User: The target is an OmpA-like domain-containing protein from an Ignavibacteriota bacterium.

Target sequence: MYVVGHTDMTGGFEYNVGLSLKRAHAVVKALVNEYDIVAERLAGKGAGPLCPVGSNKNENGRKLNRRVELVEM

Starting antibody Fv, numbered sequentially along its heavy (H:) and light (L:) chains: VH: QVQLQQPGTELVNPGASLKMSCKTSGYTFTDYFIHWVKQTPGQGLEWIGAIDPDEGFISYSQKFKGKATLTTDTSSSTAYMQLSSLTSEDSAVYYCARFYSKDGDYWGQGTSVTVSS VL: QIVLTQSPSSLAVSVGEKVTLSCKSSQSPPVIFRGLHRRAWYQQKSGRSPKLLLHWTSNRASGVPDRFTGSGSGTDFTLTISSVKAEDLAVYYCQQRDLLDLTFGGGTKLEIK

Predicted structure:
């Protein structure tokens, strides 16, 4: 299972890749420590702004893009 | 034993800022997020945000962005929350918590904040 | 933003009665692992901090009596107390977690007649 962090397109690309990875690691930590999920089944990844699900031209779309997704391997 | 200790009461003036503490003991401080929760008297619980003391990651509720600032001091195993530009709407009980693990939730006793008018 | 609506807002029951508290979410939480939903129930007695009763919709926290059970799917989930005791006088809150972000319901006040 991948835990994939995402950002909107505000800010620099490399910064957003780093931010999305930190967000993914935070979610993995919470799942392992707060919810007792087996850590070896999780891998954190950062996709930065590359996979939008809403328009980056308005705040509603940017809120949708600021997310974490679970992706089966 | 896991404990989260908070000051009992704070009386503050409107427009001021308040920084409150959550001193932890009985576990490795950097292993777990610290969460903050507001409870208005007679109202429900509202999540404010969480901080990872290890890597410094912070997630805020949208409502509290710009109102609350979360920090930690790992040398003292203490989490902090600062509330800015206080109004009567900020009068509430504020909890810190370490949420569920195999040994359960741990909550502070809450800090009762009163913003005098 | 996710909204949790609890019903009823309050109720009064006699000792030994069965009660069911309802929570409705405006959106289903993400399914995180093996179909589990990140939903919890908390009990708060007057003057005390909240206490976790159930997590992952139906899993009892350590030390919680088996008269407390949880269920639910989709946007609806419930807390059932099979035989209410006097010590169950409290406000009950539902919670839903969207990965790192959390939402609490408005609470249900349970009173003993």
């Amino acid at each position: 299972m991948y835990v994939v962090g995402h950002t909107d397109m505000t800010g620099g690309f490399e910064y957003n890749v780093g931010l999305s990875l930190k967000r993914a690691h935070a979610v993995v930590k919470a799942l392992v420590n707060e919810y007792d999920i087996v850590a070896e089944r999780l891998a954190g990844k950062g996709a930065g702004p590359l996979c939008p699900v809403g328009s980056n031209k308005n705040e509603n779309g940017r809120k949708l893009n600021r997310r974490v997704e679970l992706v089966e391997m | 034993q896991v404990q989260l200790q908070q000051p009992g009461t704070e009386l503050v003036n409107p427009g001021a800022s308040l920084k409150m503490s959550c001193k932890t003991s009985g576990y490795t401080f950097t292993d777990y997020f610290i969460h903050w929760v507001k409870q208005t008297p007679g109202q429900g619980l509202e999540w404010i945000g969480a901080i990872d003391p290890d890597e410094g990651f912070i997630s805020y509720s949208q409502k509290f962005k710009g109102k609350a600032t979360l920090t930690t001091d790992t040398s003292s195993s203490t989490a902090y929350m600062q509330l800015s530009s206080l109004t009567s709407e900020d009068s509430a009980v504020y909890y810190c918590a370490r949420f569920y693990s195999k040994d359960g939730d741990y909550w502070g006793q809450g800090t009762s904040v009163t913003v005098s008018s | 933003q996710i909204v949790l609506t609890q019903s009823p807002s309050s109720l009064a029951v006699s000792v030994g009665e069965k009660v069911t508290l309802s929570c409705k979410s405006s959106q289903s939480p993400p399914v995180i692992f093996r179909g589990l939903h990140r939903r919890a129930w908390y009990q708060q007695k007057s003057g005390r901090s909240p206490k976790l009763l159930l997590h992952w919709t139906s899993n009892r926290a350590s030390g919680v009596p088996d008269r407390f059970t949880g269920s639910g799917s989709g946007t609806d989930f419930t807390l059932t107390i099979s035989s209410v005791k006097a010590e169950d006088l409290a406000v009950y809150y539902c919670q839903q977690r969207d990965l790192l972000d959390l939402t609490f319901g408005g609470g249900t006040k349970l009173e003993i007649k």

Reply: All structures and binding effects here are computed predictions, not experimental measurements.

User: Tell me what H:Y32F does to affinity for the target.

Reply: It leaves predicted affinity about the same and is not kept. Either ring at this CDR-H1 position rests against target Asn33, so the hydroxyl seems dispensable.

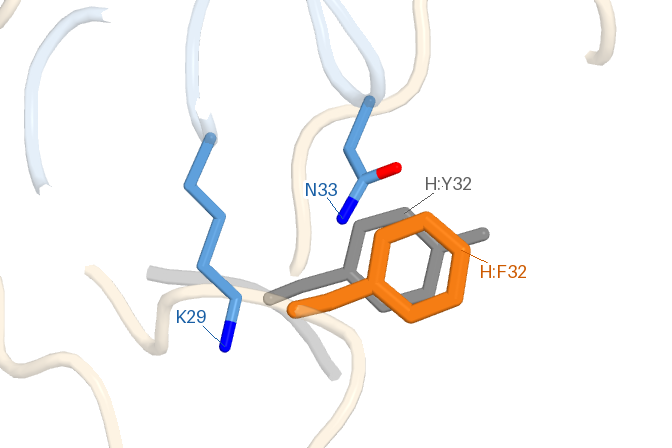
H:Y32F beside target Lys29 and Asn33, with the old side chain gray, the new one orange and the target blue. Dashes in these pictures mark polar contacts in a single prediction; the text goes by what most predictions agree on, which may be fewer bonds.

User: Does L:R38D help or hurt?

Reply: Neither, by prediction, so it is not adopted. In CDR-L1, L:Arg38 touches target Leu31 and Tyr35, while aspartate reaches only Tyr35. The tolerated reversal suggests that charge matters little here.

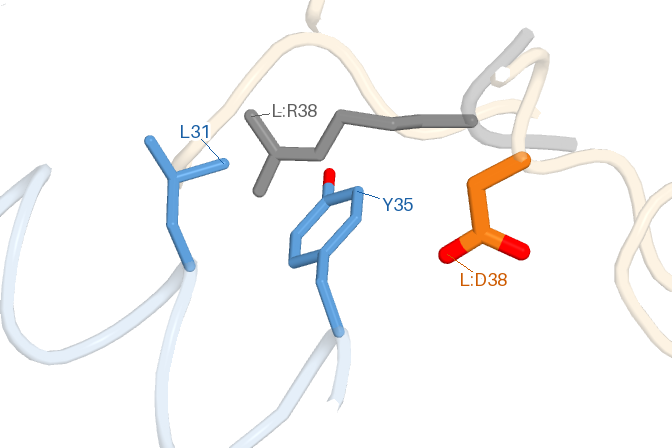
L:R38D with target Leu31 and Tyr35.

User: If we introduce L:R97Y, should we expect the binder to improve?

Reply: No, expect a decline. L:Arg97 in CDR-L3 lies against target Glu34 and Tyr35 and forms a salt bridge with Glu34. Tyrosine hydrogen-bonds to both, and nearby light-chain contacts rearrange, but this apparently cannot replace the charge pair. Arginine stays.

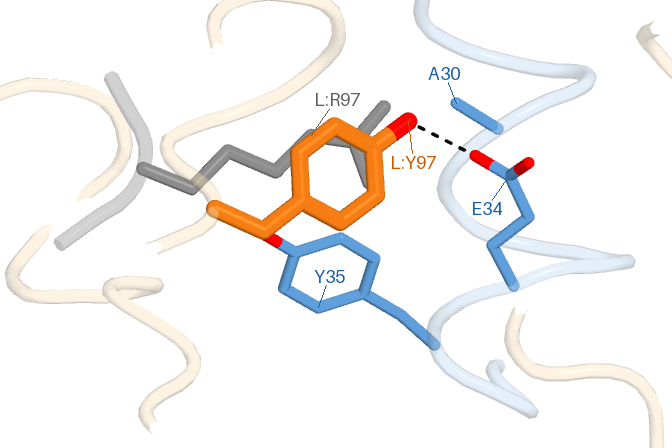
L:R97Y with target Ala30, Glu34 and Tyr35.

User: Would H:F57K with L:R97L help or hurt the interaction?

Reply: Hurt, and badly, in the prediction. The variant has no reliable bound arrangement and is dropped. Leucine cannot pair with target Glu34, and lysine replaces a CDR-H2 ring lying on target Arg23 and Ala26, possibly repelling the arginine. Either could be responsible.

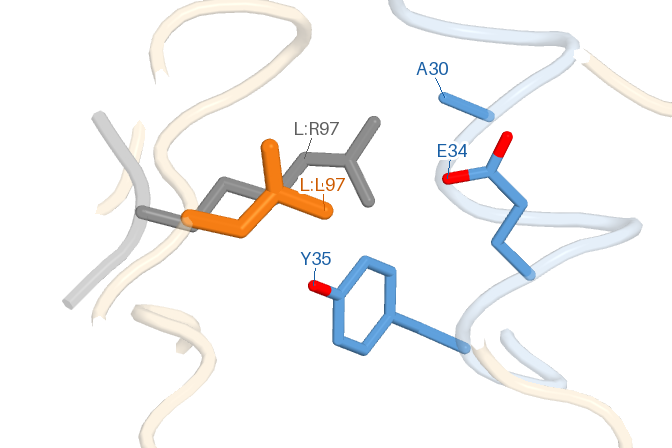
L:R97L overlaid on the earlier design's pose, with target Ala30, Glu34 and Tyr35.

User: Do H:Y32H and H:F33I render the binder less effective?

Reply: No, it is predicted to be far more effective, and this becomes the parent sequence. H:His32 keeps the contact with target Asn33 and adds a hydrogen bond. H:Ile33 covers target Ala26, Lys29 and Ala30, as phenylalanine did.

The smaller side chain may let CDR-H2 settle closer to the helix: H:Asp54 gains a salt bridge to target Lys29, H:Asp52 reaches Ala26, and H:Glu55 meets Lys22. Neither mutation can be credited alone.

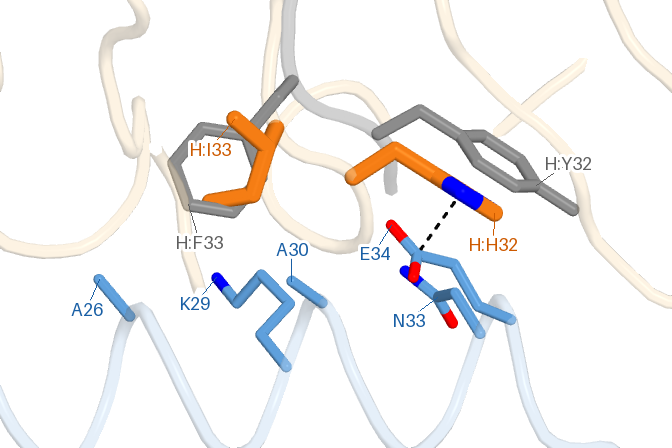
H:F33I and H:Y32H with target Ala26, Lys29, Ala30, Asn33 and Glu34.

User: What does H:D52R do to affinity?

Reply: It sharply lowers predicted affinity and is discarded. H:Asp52 sits against target Ala26 and forms a salt bridge with Lys29. Arginine would put a bulky positive group beside that lysine, which may explain why no dependable complex emerges.

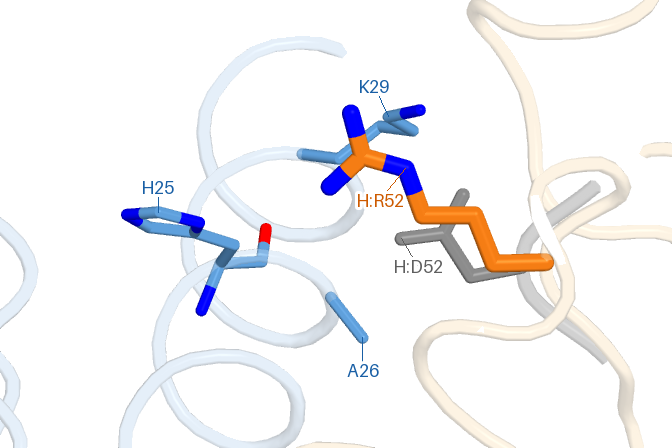
H:D52R overlaid on the earlier design's pose, with target His25, Ala26 and Lys29.

User: Does combining H:E55N and L:W56A help or hurt?

Reply: Neither, as modelled, so the parent sequence stands. H:Glu55 touches target Lys22 and hydrogen-bonds to His25, whereas asparagine gives up His25 and bonds to the Lys22 backbone. In CDR-L2, alanine loses the tryptophan's contacts with target Glu34 and Tyr35. Neither original side chain looks essential, though the effects could offset each other.

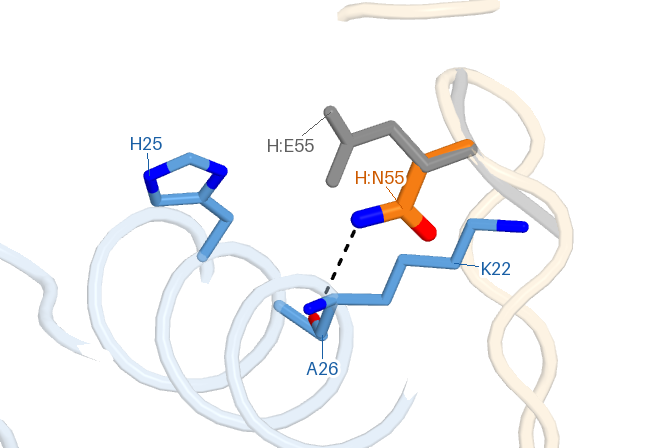
H:E55N with target Lys22, His25 and Ala26.

User: With H:Y100D and L:L100Y, should we expect improvement?

Reply: No, expect a steep decline. The variant cannot be placed on the target with confidence and is set aside. H:Tyr100 in CDR-H3 touches target Glu34, which might repel an aspartate. L:Leu100 in CDR-L3 fits against target Ala26 and Val27, where tyrosine may be too large.

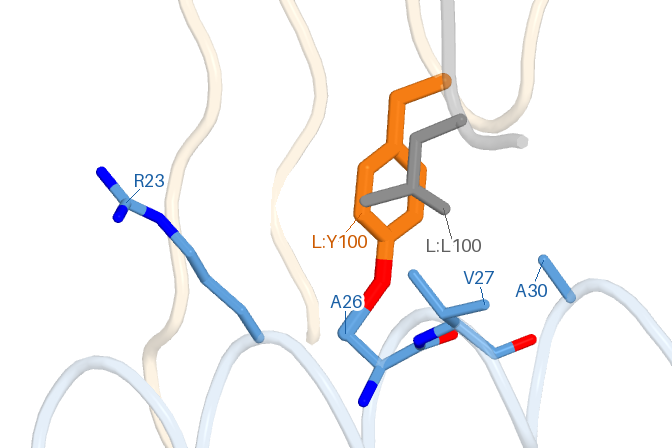
L:L100Y with target Arg23, Ala26, Val27 and Ala30.

User: Would H:F57Y plus L:I32S help or hurt?

Reply: Hurt, according to the prediction, so neither is kept. H:Tyr57 preserves the ring's contacts with target Leu19, Lys22, Arg23 and Ala26, and adds a hydrogen bond to Arg23. In CDR-L1, L:Ile32 lies against target Tyr35 and Leu70, but serine only grazes Leu70. Lost hydrophobic contact is a plausible cause, although the tyrosine could contribute.

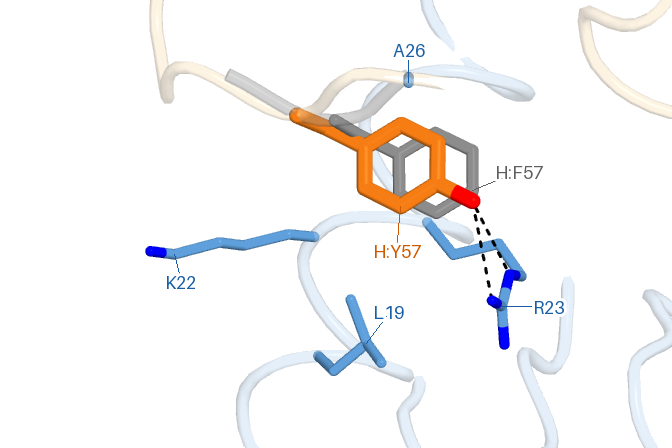
H:F57Y with target Leu19, Lys22, Arg23 and Ala26.

User: Does L:R97H make the binder less effective?

Reply: Yes, far less effective in the model, with no credible binding pose, so arginine remains. Histidine is shorter and mostly uncharged, a poor substitute in the salt bridge to target Glu34. Together with the tyrosine and leucine variants, this suggests a need for a long, positive side chain.

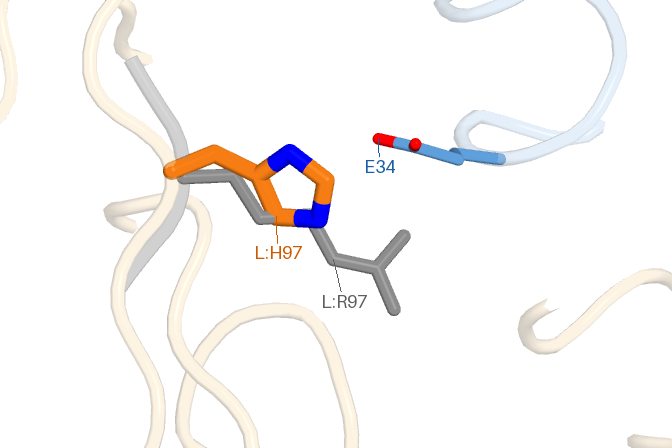
L:R97H overlaid on the earlier design's pose, with target Glu34.

User: Tell me what H:D103K does to affinity.

Reply: It raises predicted affinity, giving a new parent sequence. Neither residue at this CDR-H3 position holds a steady contact with the target, so the effect is probably indirect.

H:Ser101 trades its contact with target Asn33 for a hydrogen bond to the Glu34 backbone, and L:Phe33 and L:Leu36 reach target Leu70. Meanwhile, H:His32 loses its hydrogen bond and H:Tyr100 leaves Glu34. These mixed shifts do not clearly explain the gain.

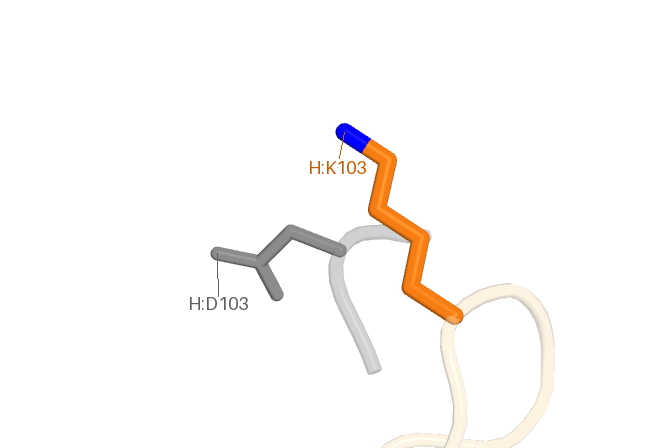
H:D103K with the old binder overlaid on the new pose and no target residue near enough to draw.

User: Do H:E55R and L:F33L help or hurt?

Reply: They hurt predicted binding greatly and are not carried forward. H:Arg55 still touches target His25 but loses the hydrogen bond and the Lys22 contact. L:Leu33 in CDR-L1 scarcely reaches target Leu70, where phenylalanine rested. Since asparagine was tolerated at H:55, any harm from arginine may come from its bulk or positive charge near Lys22.

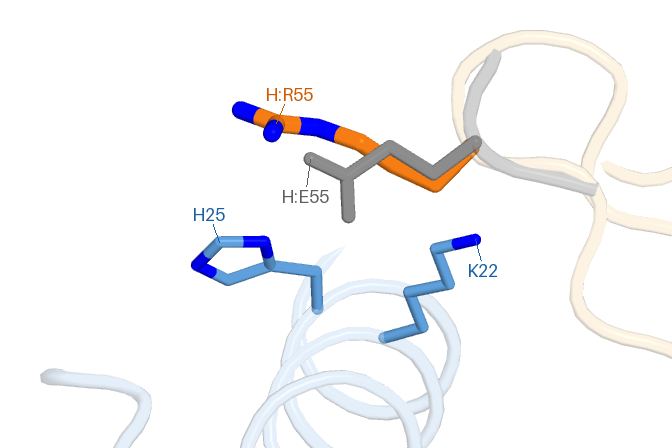
H:E55R with target Lys22 and His25.

User: If we introduce H:D54H, H:F57Y, H:Y100I and L:L36D, should the binder improve?

Reply: No, expect a decline, so the parent sequence is unchanged. H:His54 forfeits the salt bridge to target Lys29, H:Ile100 hardly meets Asn33 where tyrosine lay against it, and L:Asp36 in CDR-L1 abandons Leu70. H:Tyr57 again hydrogen-bonds to target Arg23, while L:Ile32 and L:Phe33 pick up Leu70 and Ile37, respectively. The losses seem to outweigh these gains, but no single cause can be isolated.

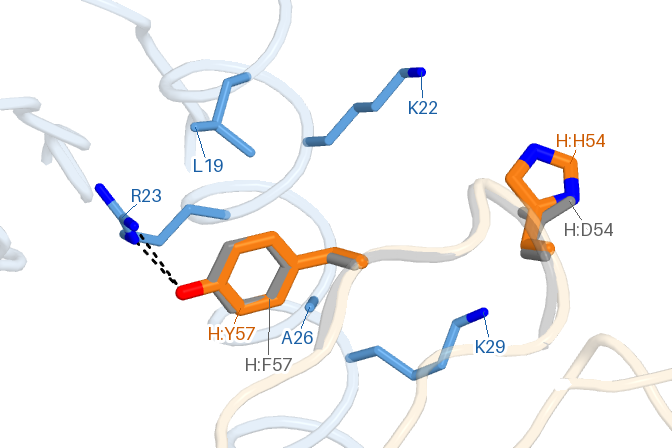
H:F57Y and H:D54H with target Leu19, Lys22, Arg23, Ala26 and Lys29.

User: Would H:I34M help or hurt the interaction?

Reply: Neither, really, in the prediction, and it is not kept. This CDR-H1 position makes no lasting target contact with either hydrophobic side chain. H:Ile33 picks up target Ala30, while L:Leu36 loses Leu70.

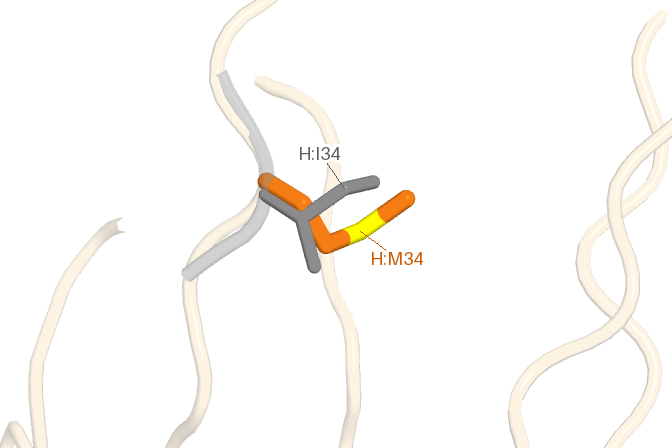
H:I34M, with no target residue near enough to draw.

User: Do H:D52N and L:L36Y render the binder less effective?

Reply: Yes, much less effective by prediction, so both are dropped. H:Asn52 still touches target Ala26 and Lys29, but the salt bridge becomes a neutral hydrogen bond. L:Tyr36 contacts target Ile37 instead of Leu70, and H:Ser101 loses its bond to Glu34, though a few contacts appear elsewhere. Alongside H:D52R, this suggests that the negative charge matters, without clearing L:L36Y of blame.

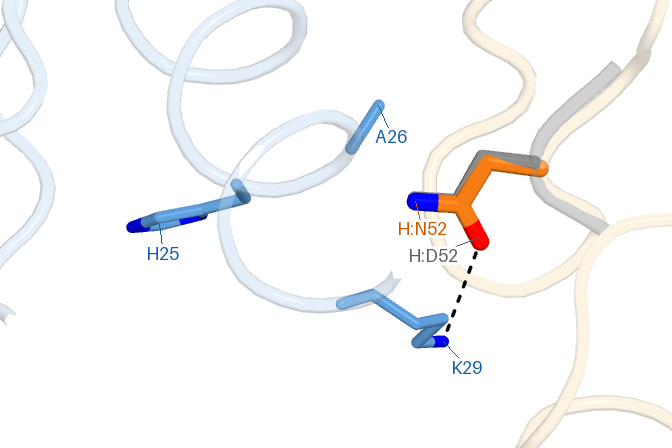
H:D52N with target His25, Ala26 and Lys29.

User: What do H:D54E, L:H37S, L:R38S and L:L102A do to affinity?

Reply: They raise predicted affinity, and all four enter the parent sequence. H:Glu54 keeps the salt bridge to target Lys29 with a longer side chain. L:Ser38 only brushes target Tyr35, where arginine made fuller contact. L:37 in CDR-L1 and L:102 in CDR-L3 have no steady target contact before or after.

H:His35 and H:Tyr100 now pack against target Glu34, and H:Tyr100 hydrogen-bonds to Asp36, while the H:Ser101 bond and the L:Leu36 contact disappear. Smaller light-chain residues may let the loops resettle, but the individual contributions are unknown.

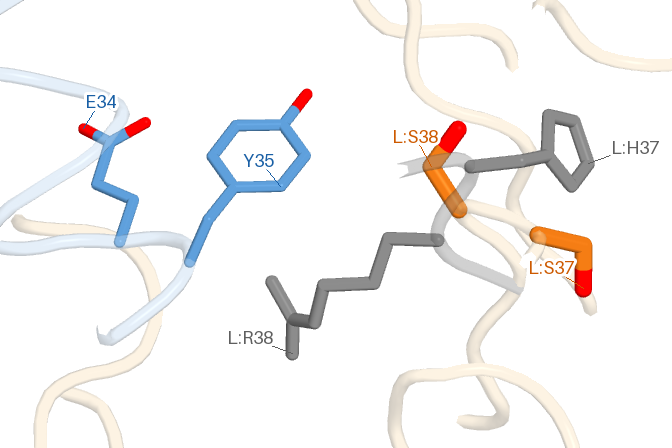
L:R38S and L:H37S with target Glu34 and Tyr35.

User: Which design comes out best?

Reply: The one carrying H:Y32H, H:F33I, H:D54E, H:D103K, L:H37S, L:R38S and L:L102A. It has a confidently modelled interface and is predicted to bind far better than the start.

Final sequence: VH: QVQLQQPGTELVNPGASLKMSCKTSGYTFTDHIIHWVKQTPGQGLEWIGAIDPEEGFISYSQKFKGKATLTTDTSSSTAYMQLSSLTSEDSAVYYCARFYSKKGDYWGQGTSVTVSS VL: QIVLTQSPSSLAVSVGEKVTLSCKSSQSPPVIFRGLSSRAWYQQKSGRSPKLLLHWTSNRASGVPDRFTGSGSGTDFTLTISSVKAEDLAVYYCQQRDLLDATFGGGTKLEIK

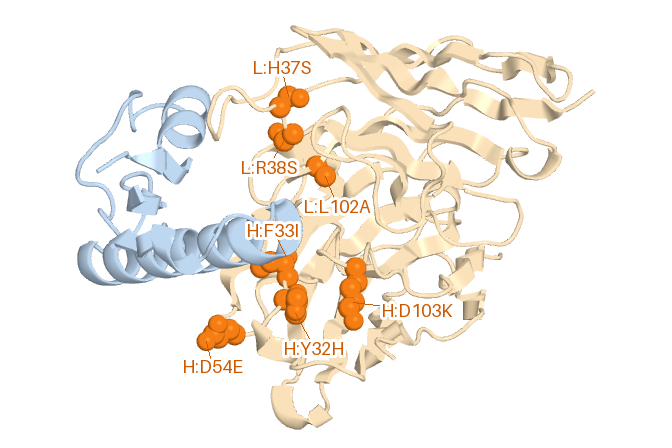
The whole final complex, with the target pale blue, the binder pale orange and side chains that differ from the start as orange spheres.

User: What does this target want from a binder?

Reply: The predictions favor charge partners for two residues on its helical face. Target Glu34 pairs with arginine at L:97, supported by H:His35 and H:Tyr100. Target Lys29 pairs with aspartate at H:52 and an acidic residue at H:54.

Around these, they favor histidine at H:32 against target Asn33, together with isoleucine at H:33 over Ala26 and Ala30. H:Phe57 covers the helix from Leu19 to Ala26. Hydrophobic L:Leu99 and L:Leu100 meet target Val27, while L:Ile32 and L:Phe33 cover Tyr35, Leu70, Met1 and Ile37. Lysine is preferred to aspartate at H:103, apparently indirectly, and L:38 tolerates varied side chains.

The predictions argue most clearly against replacing L:Arg97 or putting a positive charge at H:52. Combined mutations also caution against neutralizing H:52 or H:54, placing positive residues at H:55 or H:57, shrinking the hydrophobic residues at L:32 and L:33, or enlarging L:Leu100.